The binder covered a patch on a putative pre-16S rRNA nuclease from Pseudomonadota where two helices end in loops beside a strand, mixing nonpolar and charged side chains. All structures and binding effects described here were inferred by computation, and none was observed experimentally.

Target sequence: MSLAAVPHLTAGLQTFLAFDFGLQRTGVATGNVLTRTATPQATIAATGDARLKAIELRIREWQPDALVVGIPFHPDGASHENTRRAQKFSRQLRARFGLKVFEVDERYSTTEALAGGAADADAASACIILEQFLRSLP

Starting nanobody (VHH): QVQLVESGGGLVQAGGSLRLSCAASGFTDRIYSMAWYRQAPGKEREWVAAIRIVVGITKYADSVKGRFTISRDNAKNTVYLQMNSLKPEDTAVYYCYVDTDDNYWGQGTQVTVSA

Backbone model:
Amino acid sequence: MSLAAVPHLTAGLQTFLAFDFGLQRTGVATGNVLTRTATPQATIAATGDARLKAIELRIREWQPDALVVGIPFHPDGASHENTRRAQKFSRQLRARFGLKVFEVDERYSTTEALAGGAADADAASACIILEQFLRSLP
Amino acid sequence: QVQLVESGGGLVQAGGSLRLSCAASGFTDRIYSMAWYRQAPGKEREWVAAIRIVVGITKYADSVKGRFTISRDNAKNTVYLQMNSLKPEDTAVYYCYVDTDDNYWGQGTQVTVSA
């Protein structure tokens, strides 16, 4: 048995679903490491277990290798209630689906997307979150 | 201690079949997926197939779709690679890979497909 790192063998992390968590709506985006771009997907307008079931359908559709969740903080880095809710959502995803979940600090990604109209904001925010994540990969 | 035990490699004629096994034990971290990679002489190691452990989703490289099937024993952390319609181009050392928060590799098993 051996432990080894080979850069091209991280191909097991090729495709992703990203989420912009909200209490009533969850923005969704897909993307991959080859293009390093995100494509918006239909927003999930469900809560509780119904949200997790909707996410399961998206996981089956897109077959992501890992998930990405944006985490909002106060500008100074302090946590607030939405910070804790998004982190809980991240833990729920990991527990329910057994996929790696990466968290993205939204302080460094949010200004461009939120300038869009309300109808586009969820998907645009998820795309920005995912593109920030993809840009951080080697 | 973590152990990966690969088996099932060997010599087979083109058109034949082999079934590889990888038994994983001793893991304390969550296993996200198990996969097979292969490396032919003088070439880089390439991904072949993967299975996501919890959701059961399988993925295949284009070069093996329709010929290879990855599966898992529900009672164990054991995955199989059923290789059908083998071609000389499939000749390689096949490695088991276990995806956790760390990376774990088996020692490999040789598959040789003769014309």

Residues are numbered sequentially along each chain, not by an antibody scheme. Each round altered the parent sequence, meaning the most favorable design up to that point, which was initially the starting nanobody.

## Round 1: position 100

Thr100→Trp replaced a CDR3 residue whose backbone hydrogen-bonded to target Lys100. The variant underperformed by a wide margin in silico and was set aside. No reliable binding arrangement emerged. A backbone bond does not require threonine, so the bulky indole may instead have disturbed the shape of the loop.

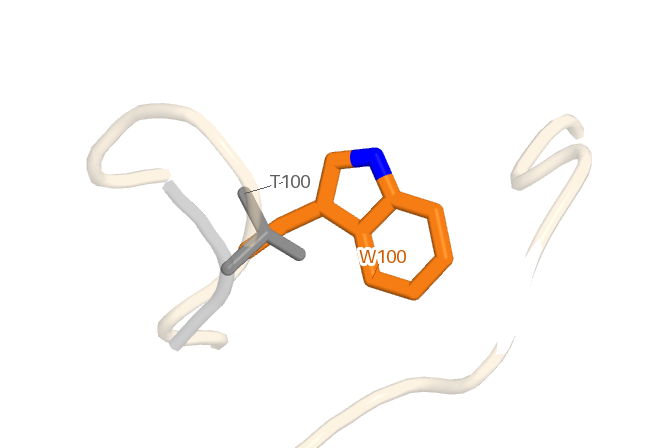
Thr100→Trp laid onto the earlier pose, with the old side chain gray, the new one orange, and no target residue (blue in other close-ups) near enough to draw. Here and below, any dashes link polar atoms that lie close in one sampled model; the text counts only contacts that most of the models share.

## Round 2: position 52

Arg52→Gly altered a CDR2 residue that lay against target Asp65 and Leu99 and formed a salt bridge with Asp65. Predicted affinity was lower, and the parent sequence was retained. The variant could not be placed with confidence, plausibly because glycine offers neither a charge for the aspartate nor a hydrocarbon stem for the leucine.

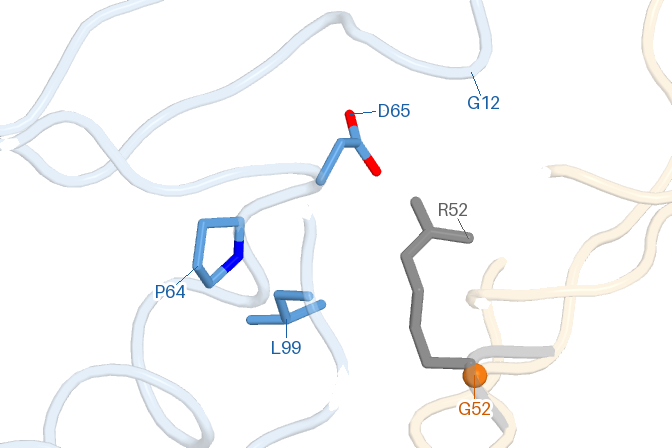
Arg52→Gly laid onto the earlier pose, near target Asp65 and Leu99.

## Round 3: position 52

Arg52→Asn exchanged the same partner of target Asp65 and Leu99 for a short amide. By the model, this variant was far less likely to bind, and it was dropped. Its placement was also uncertain. Asparagine probably lacked the necessary reach and charge, although the contacts did not explain why it fared worse than glycine.

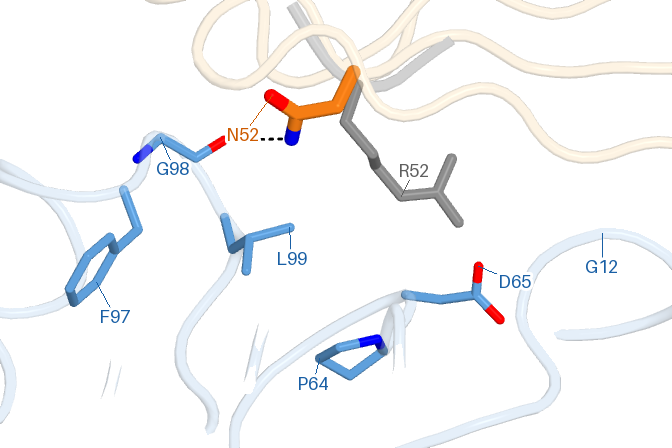
Arg52→Asn near target Pro64, Asp65 and Leu99.

## Round 4: position 32

Tyr32→Asp changed a CDR1 residue that rested on target Gly98, Leu99 and Lys100. The substitution was predicted to weaken binding greatly and was not kept. No dependable complex was obtained. Any attraction to the target lysine apparently failed to compensate for losing a broad ring against this loop.

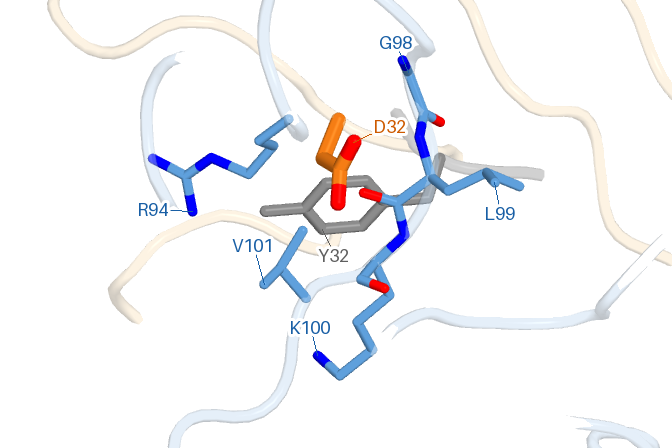
Tyr32→Asp beside target Gly98, Leu99 and Lys100.

## Round 5: position 32

Tyr32→Val put a small nonpolar group in place of the ring covering target Gly98 to Lys100. Predicted affinity was much lower, so tyrosine stayed. The binding geometry was again unresolved. Together with the aspartate result, this suggested that the site needed tyrosine's size, flat face or hydroxyl, and that hydrophobicity alone was insufficient.

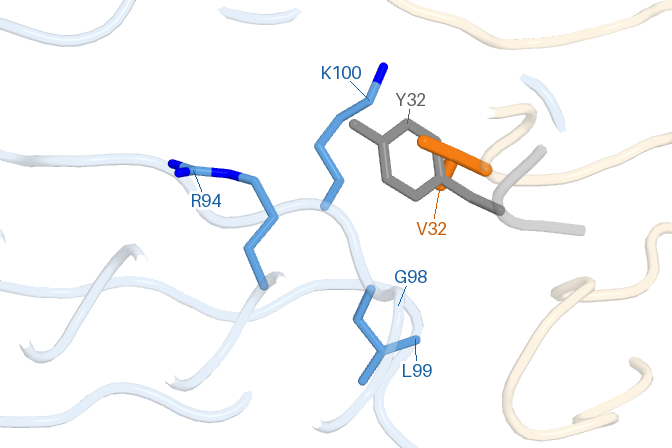
Tyr32→Val beside target Arg94, Gly98, Leu99 and Lys100.

## Round 6: position 52

Arg52→Lys changed the positive group facing target Asp65 and Leu99. The variant outperformed the starting design in silico and became the parent sequence. Lys52 still touched both residues, with a hydrogen bond to the Asp65 backbone replacing the salt bridge. Elsewhere, binder Arg30 now sat close to the like-charged target Arg94. Lysine presumably kept the length and charge missing from glycine and asparagine while fitting more easily than arginine's wide tip.

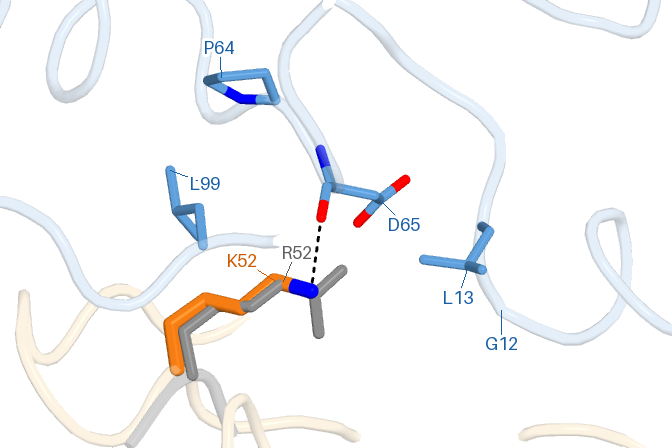
Arg52→Lys near target Pro64, Asp65 and Leu99.

## Round 7: position 100

Thr100→Phe introduced a ring at the CDR3 position whose backbone bonded to target Lys100. It underperformed the parent sequence in silico and was discarded. Phe100 only grazed Lys100, and the hydrogen bond was gone. Binder Arg30 moved clear of target Arg94 and bonded to the backbone of target Ala95, evidently without offsetting the cost. Like tryptophan, phenylalanine seemed to add bulk with little to rest against.

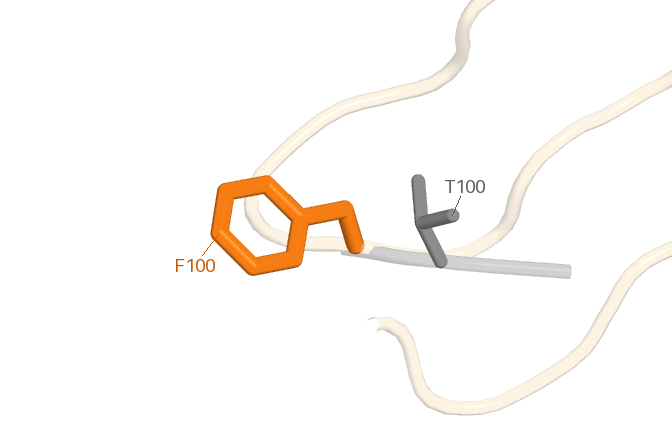
Thr100→Phe, with no target residue close enough to be drawn.

## Round 8: positions 53 and 99

Ile53→Val/Asp99→Glu combined changes to a CDR2 residue with no persistent target contact and a CDR3 residue salt-bridged to target Lys100. Predicted affinity was higher, and both substitutions were carried forward. Val53 remained out of steady contact, while Glu99 kept the salt bridge. The longer acid may have reached the lysine more comfortably, or valine may have helped shape CDR2, but neither was tested alone.

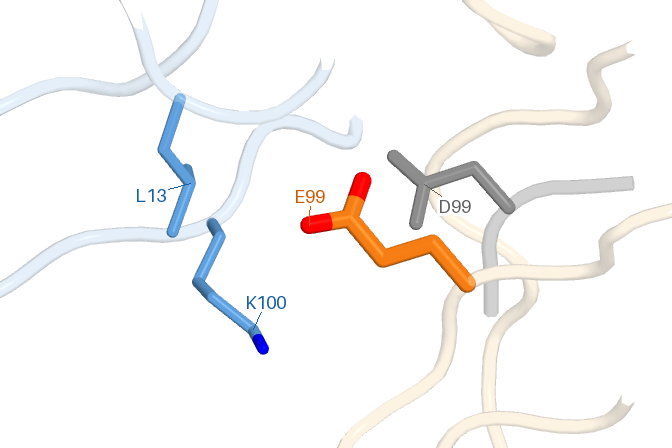
Asp99→Glu near target Leu13 and Lys100.

## Round 9: position 30

Arg30→Leu replaced a CDR1 residue that lay against target Arg94 and Gly98, placing two positive charges close together. The substitution was predicted to strengthen binding and entered the parent sequence. Leu30 touched the same residues without the charge, so relief of repulsion was the likely benefit. The backbone bond from binder Thr100 to target Lys100 disappeared, suggesting that it was dispensable.

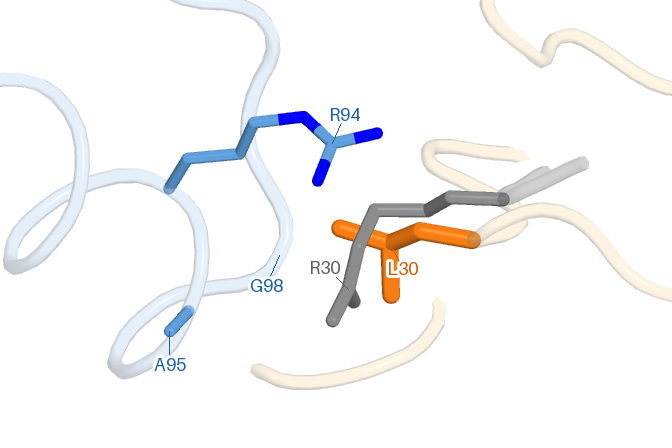
Arg30→Leu beside target Arg94, Ala95 and Gly98.

## Round 10: position 55

Val55→Phe enlarged a CDR2 residue that contacted target Phe97 and hydrogen-bonded through its backbone to target Arg60. The model made binding much less likely, and valine was retained. The nanobody shifted, with Phe55 settling against target Ile59 and Arg60 instead. Framework Tyr97 gained contact with target Thr10, but binder Lys52 lost target Leu99, and binder Lys59 lost both its contact and its hydrogen bond with target Gln63. The ring was probably too large for the original site.

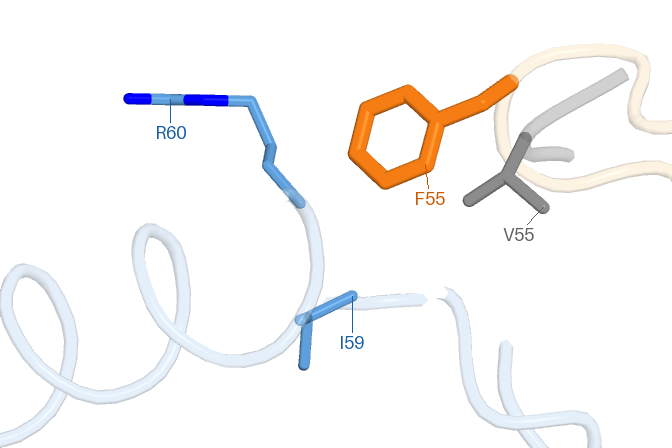
Val55→Phe near target Ile59 and Arg60, with the old binder laid onto the new pose.

## Round 11: positions 52 and 57

Lys52→Tyr/Ile57→Gln altered two CDR2 residues, the lysine engaging target Asp65 and Leu99 and the isoleucine lying against target Ile59 and Gln63. The pair underperformed severely in silico, and neither substitution was kept. No trustworthy pose resulted. Losing the positive charge near Asp65, making a nonpolar contact polar, or both could have been responsible.

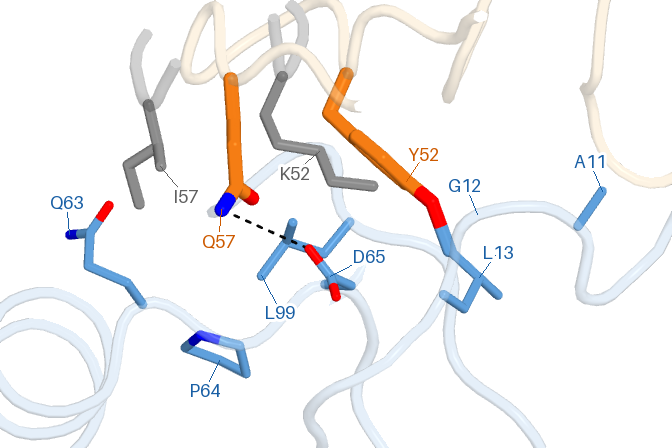
Lys52→Tyr/Ile57→Gln near target Gln63, Pro64, Asp65 and Leu99.

## Round 12: position 54

Val54→Ala shortened a CDR2 side chain nestled against target Phe97 and Gly98. Binding was predicted to weaken, leaving the parent sequence unchanged. Ala54 made only marginal contact with either residue, although framework Trp47 gained contact with target Gly12. Valine's two methyl groups apparently filled space that alanine left empty.

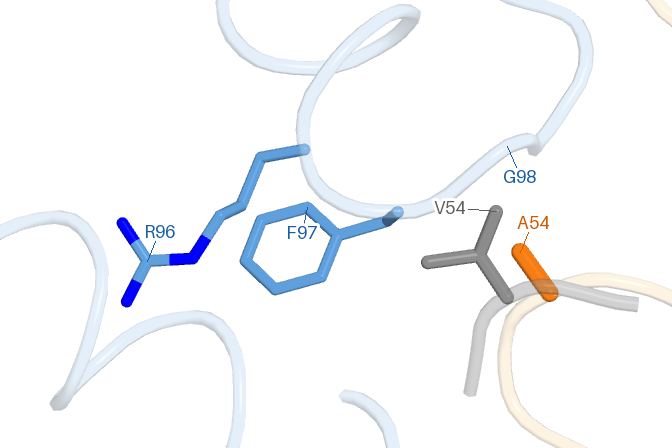
Val54→Ala beside target Arg96, Phe97 and Gly98.

## Round 13: positions 30 and 55

Leu30→Arg/Val55→Thr changed the leucine against target Arg94 and Gly98 together with the valine that touched target Phe97 and bonded to Arg60. Predicted affinity was far lower, and the variant was set aside. It had no well-defined placement. Arginine may have restored the repulsion relieved in round 9, while threonine's hydroxyl may have suited the phenyl ring poorly, but their effects could not be separated.

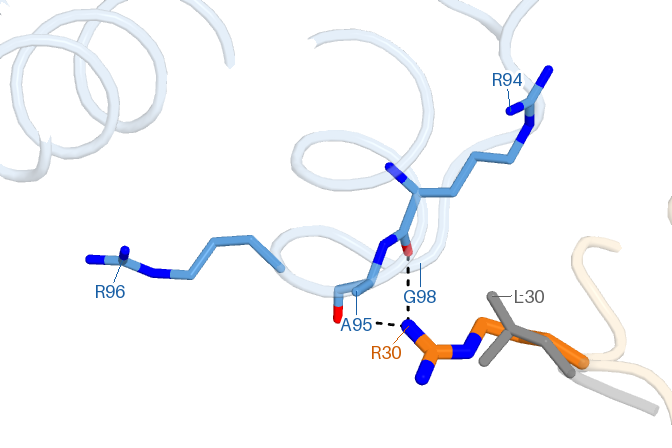
Leu30→Arg near target Arg94, Ala95 and Gly98.

## Round 14: position 102

Asp102→Ser removed a charge from a CDR3 residue that had no lasting contact with the target. The variant performed about as well as the parent sequence in silico and was not adopted. Ser102 likewise formed no stable contact, consistent with a position outside the working interface.

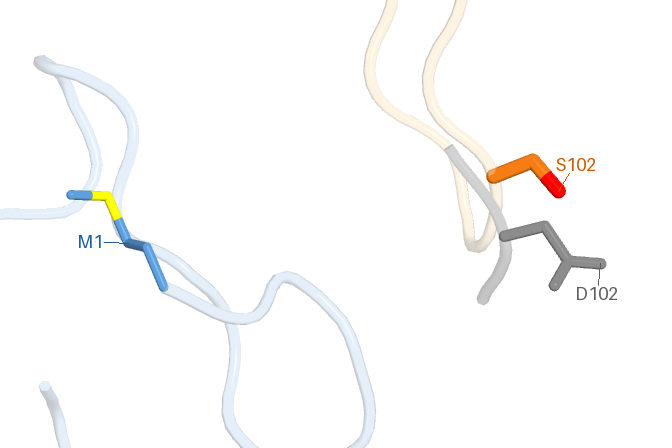
Asp102→Ser near target Met1.

## Round 15: position 30

Leu30→Glu placed an acid where leucine had rested on target Arg94 and Gly98. By the model, the variant was much less likely to bind, and leucine stayed. The pose moved, Glu30 scarcely reached Arg94, and binder Asp101 lost its salt bridge to that arginine. New contacts of binder Trp47 with target Gly12 and binder Glu99 with target Lys100 did not compensate. Since leucine surpassed both arginine and glutamate, this spot appeared to prefer nonpolar cover to either charge.

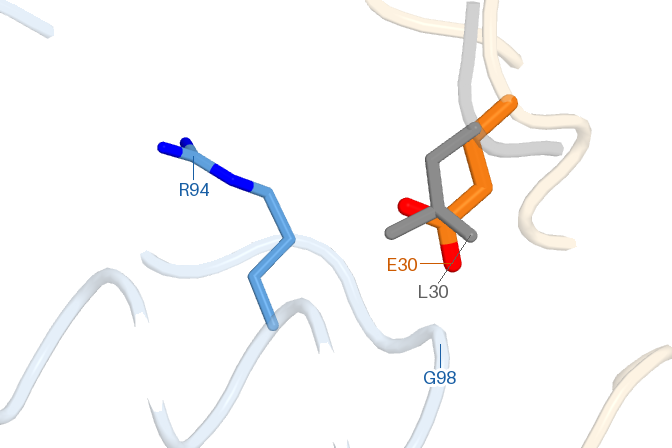
Leu30→Glu near target Arg94 and Gly98.

## The resulting design and the target's preferences

The best design overall came from round 9 and carried Arg30→Leu/Arg52→Lys/Ile53→Val/Asp99→Glu. Its predicted affinity was much higher than that of the starting nanobody, and its interface was modelled with confidence.

Final sequence: QVQLVESGGGLVQAGGSLRLSCAASGFTDLIYSMAWYRQAPGKEREWVAAIKVVVGITKYADSVKGRFTISRDNAKNTVYLQMNSLKPEDTAVYYCYVETDDNYWGQGTQVTVSA

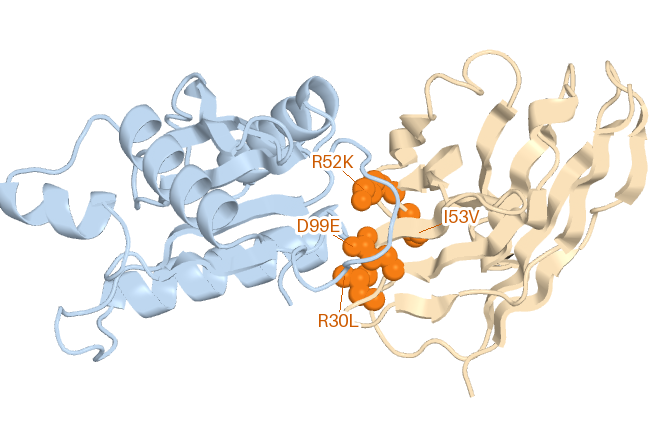
The whole final complex, with the target pale blue, the binder pale orange and the side chains that differ from the start as orange spheres.

Around target Arg94 and the Gly98 to Lys100 loop, the predictions favored an uncharged, nonpolar leucine at binder position 30 and tyrosine at 32. In the final model, Tyr32 lay against target Arg94, Leu99 and Lys100 and hydrogen-bonded to Arg94, whose charge was met by binder Asp101. Glu99 was favored only jointly with Val53, and its salt bridge was not among the final contacts.

Around target Asp65, the predictions favored a long, slender, positive side chain at binder position 52, with lysine ahead of arginine. Binder Lys59 supplied the salt bridge to Asp65 and a hydrogen bond to the target Gln63 backbone. Against target Phe97, valine was preferred at both 54 and 55. Binder Ile57 covered target Ile59 and Gln63, and framework Tyr37 touched target Leu9, though positions 37, 57, 59 and 101 were never varied individually.

The predictions argued against either charge at binder position 30, small residues at 32 or 52, a shorter side chain at 54, and aromatic bulk at 55 or 100. Overall, they favored closely fitted nonpolar contacts, with charged groups placed where they could reach a partner.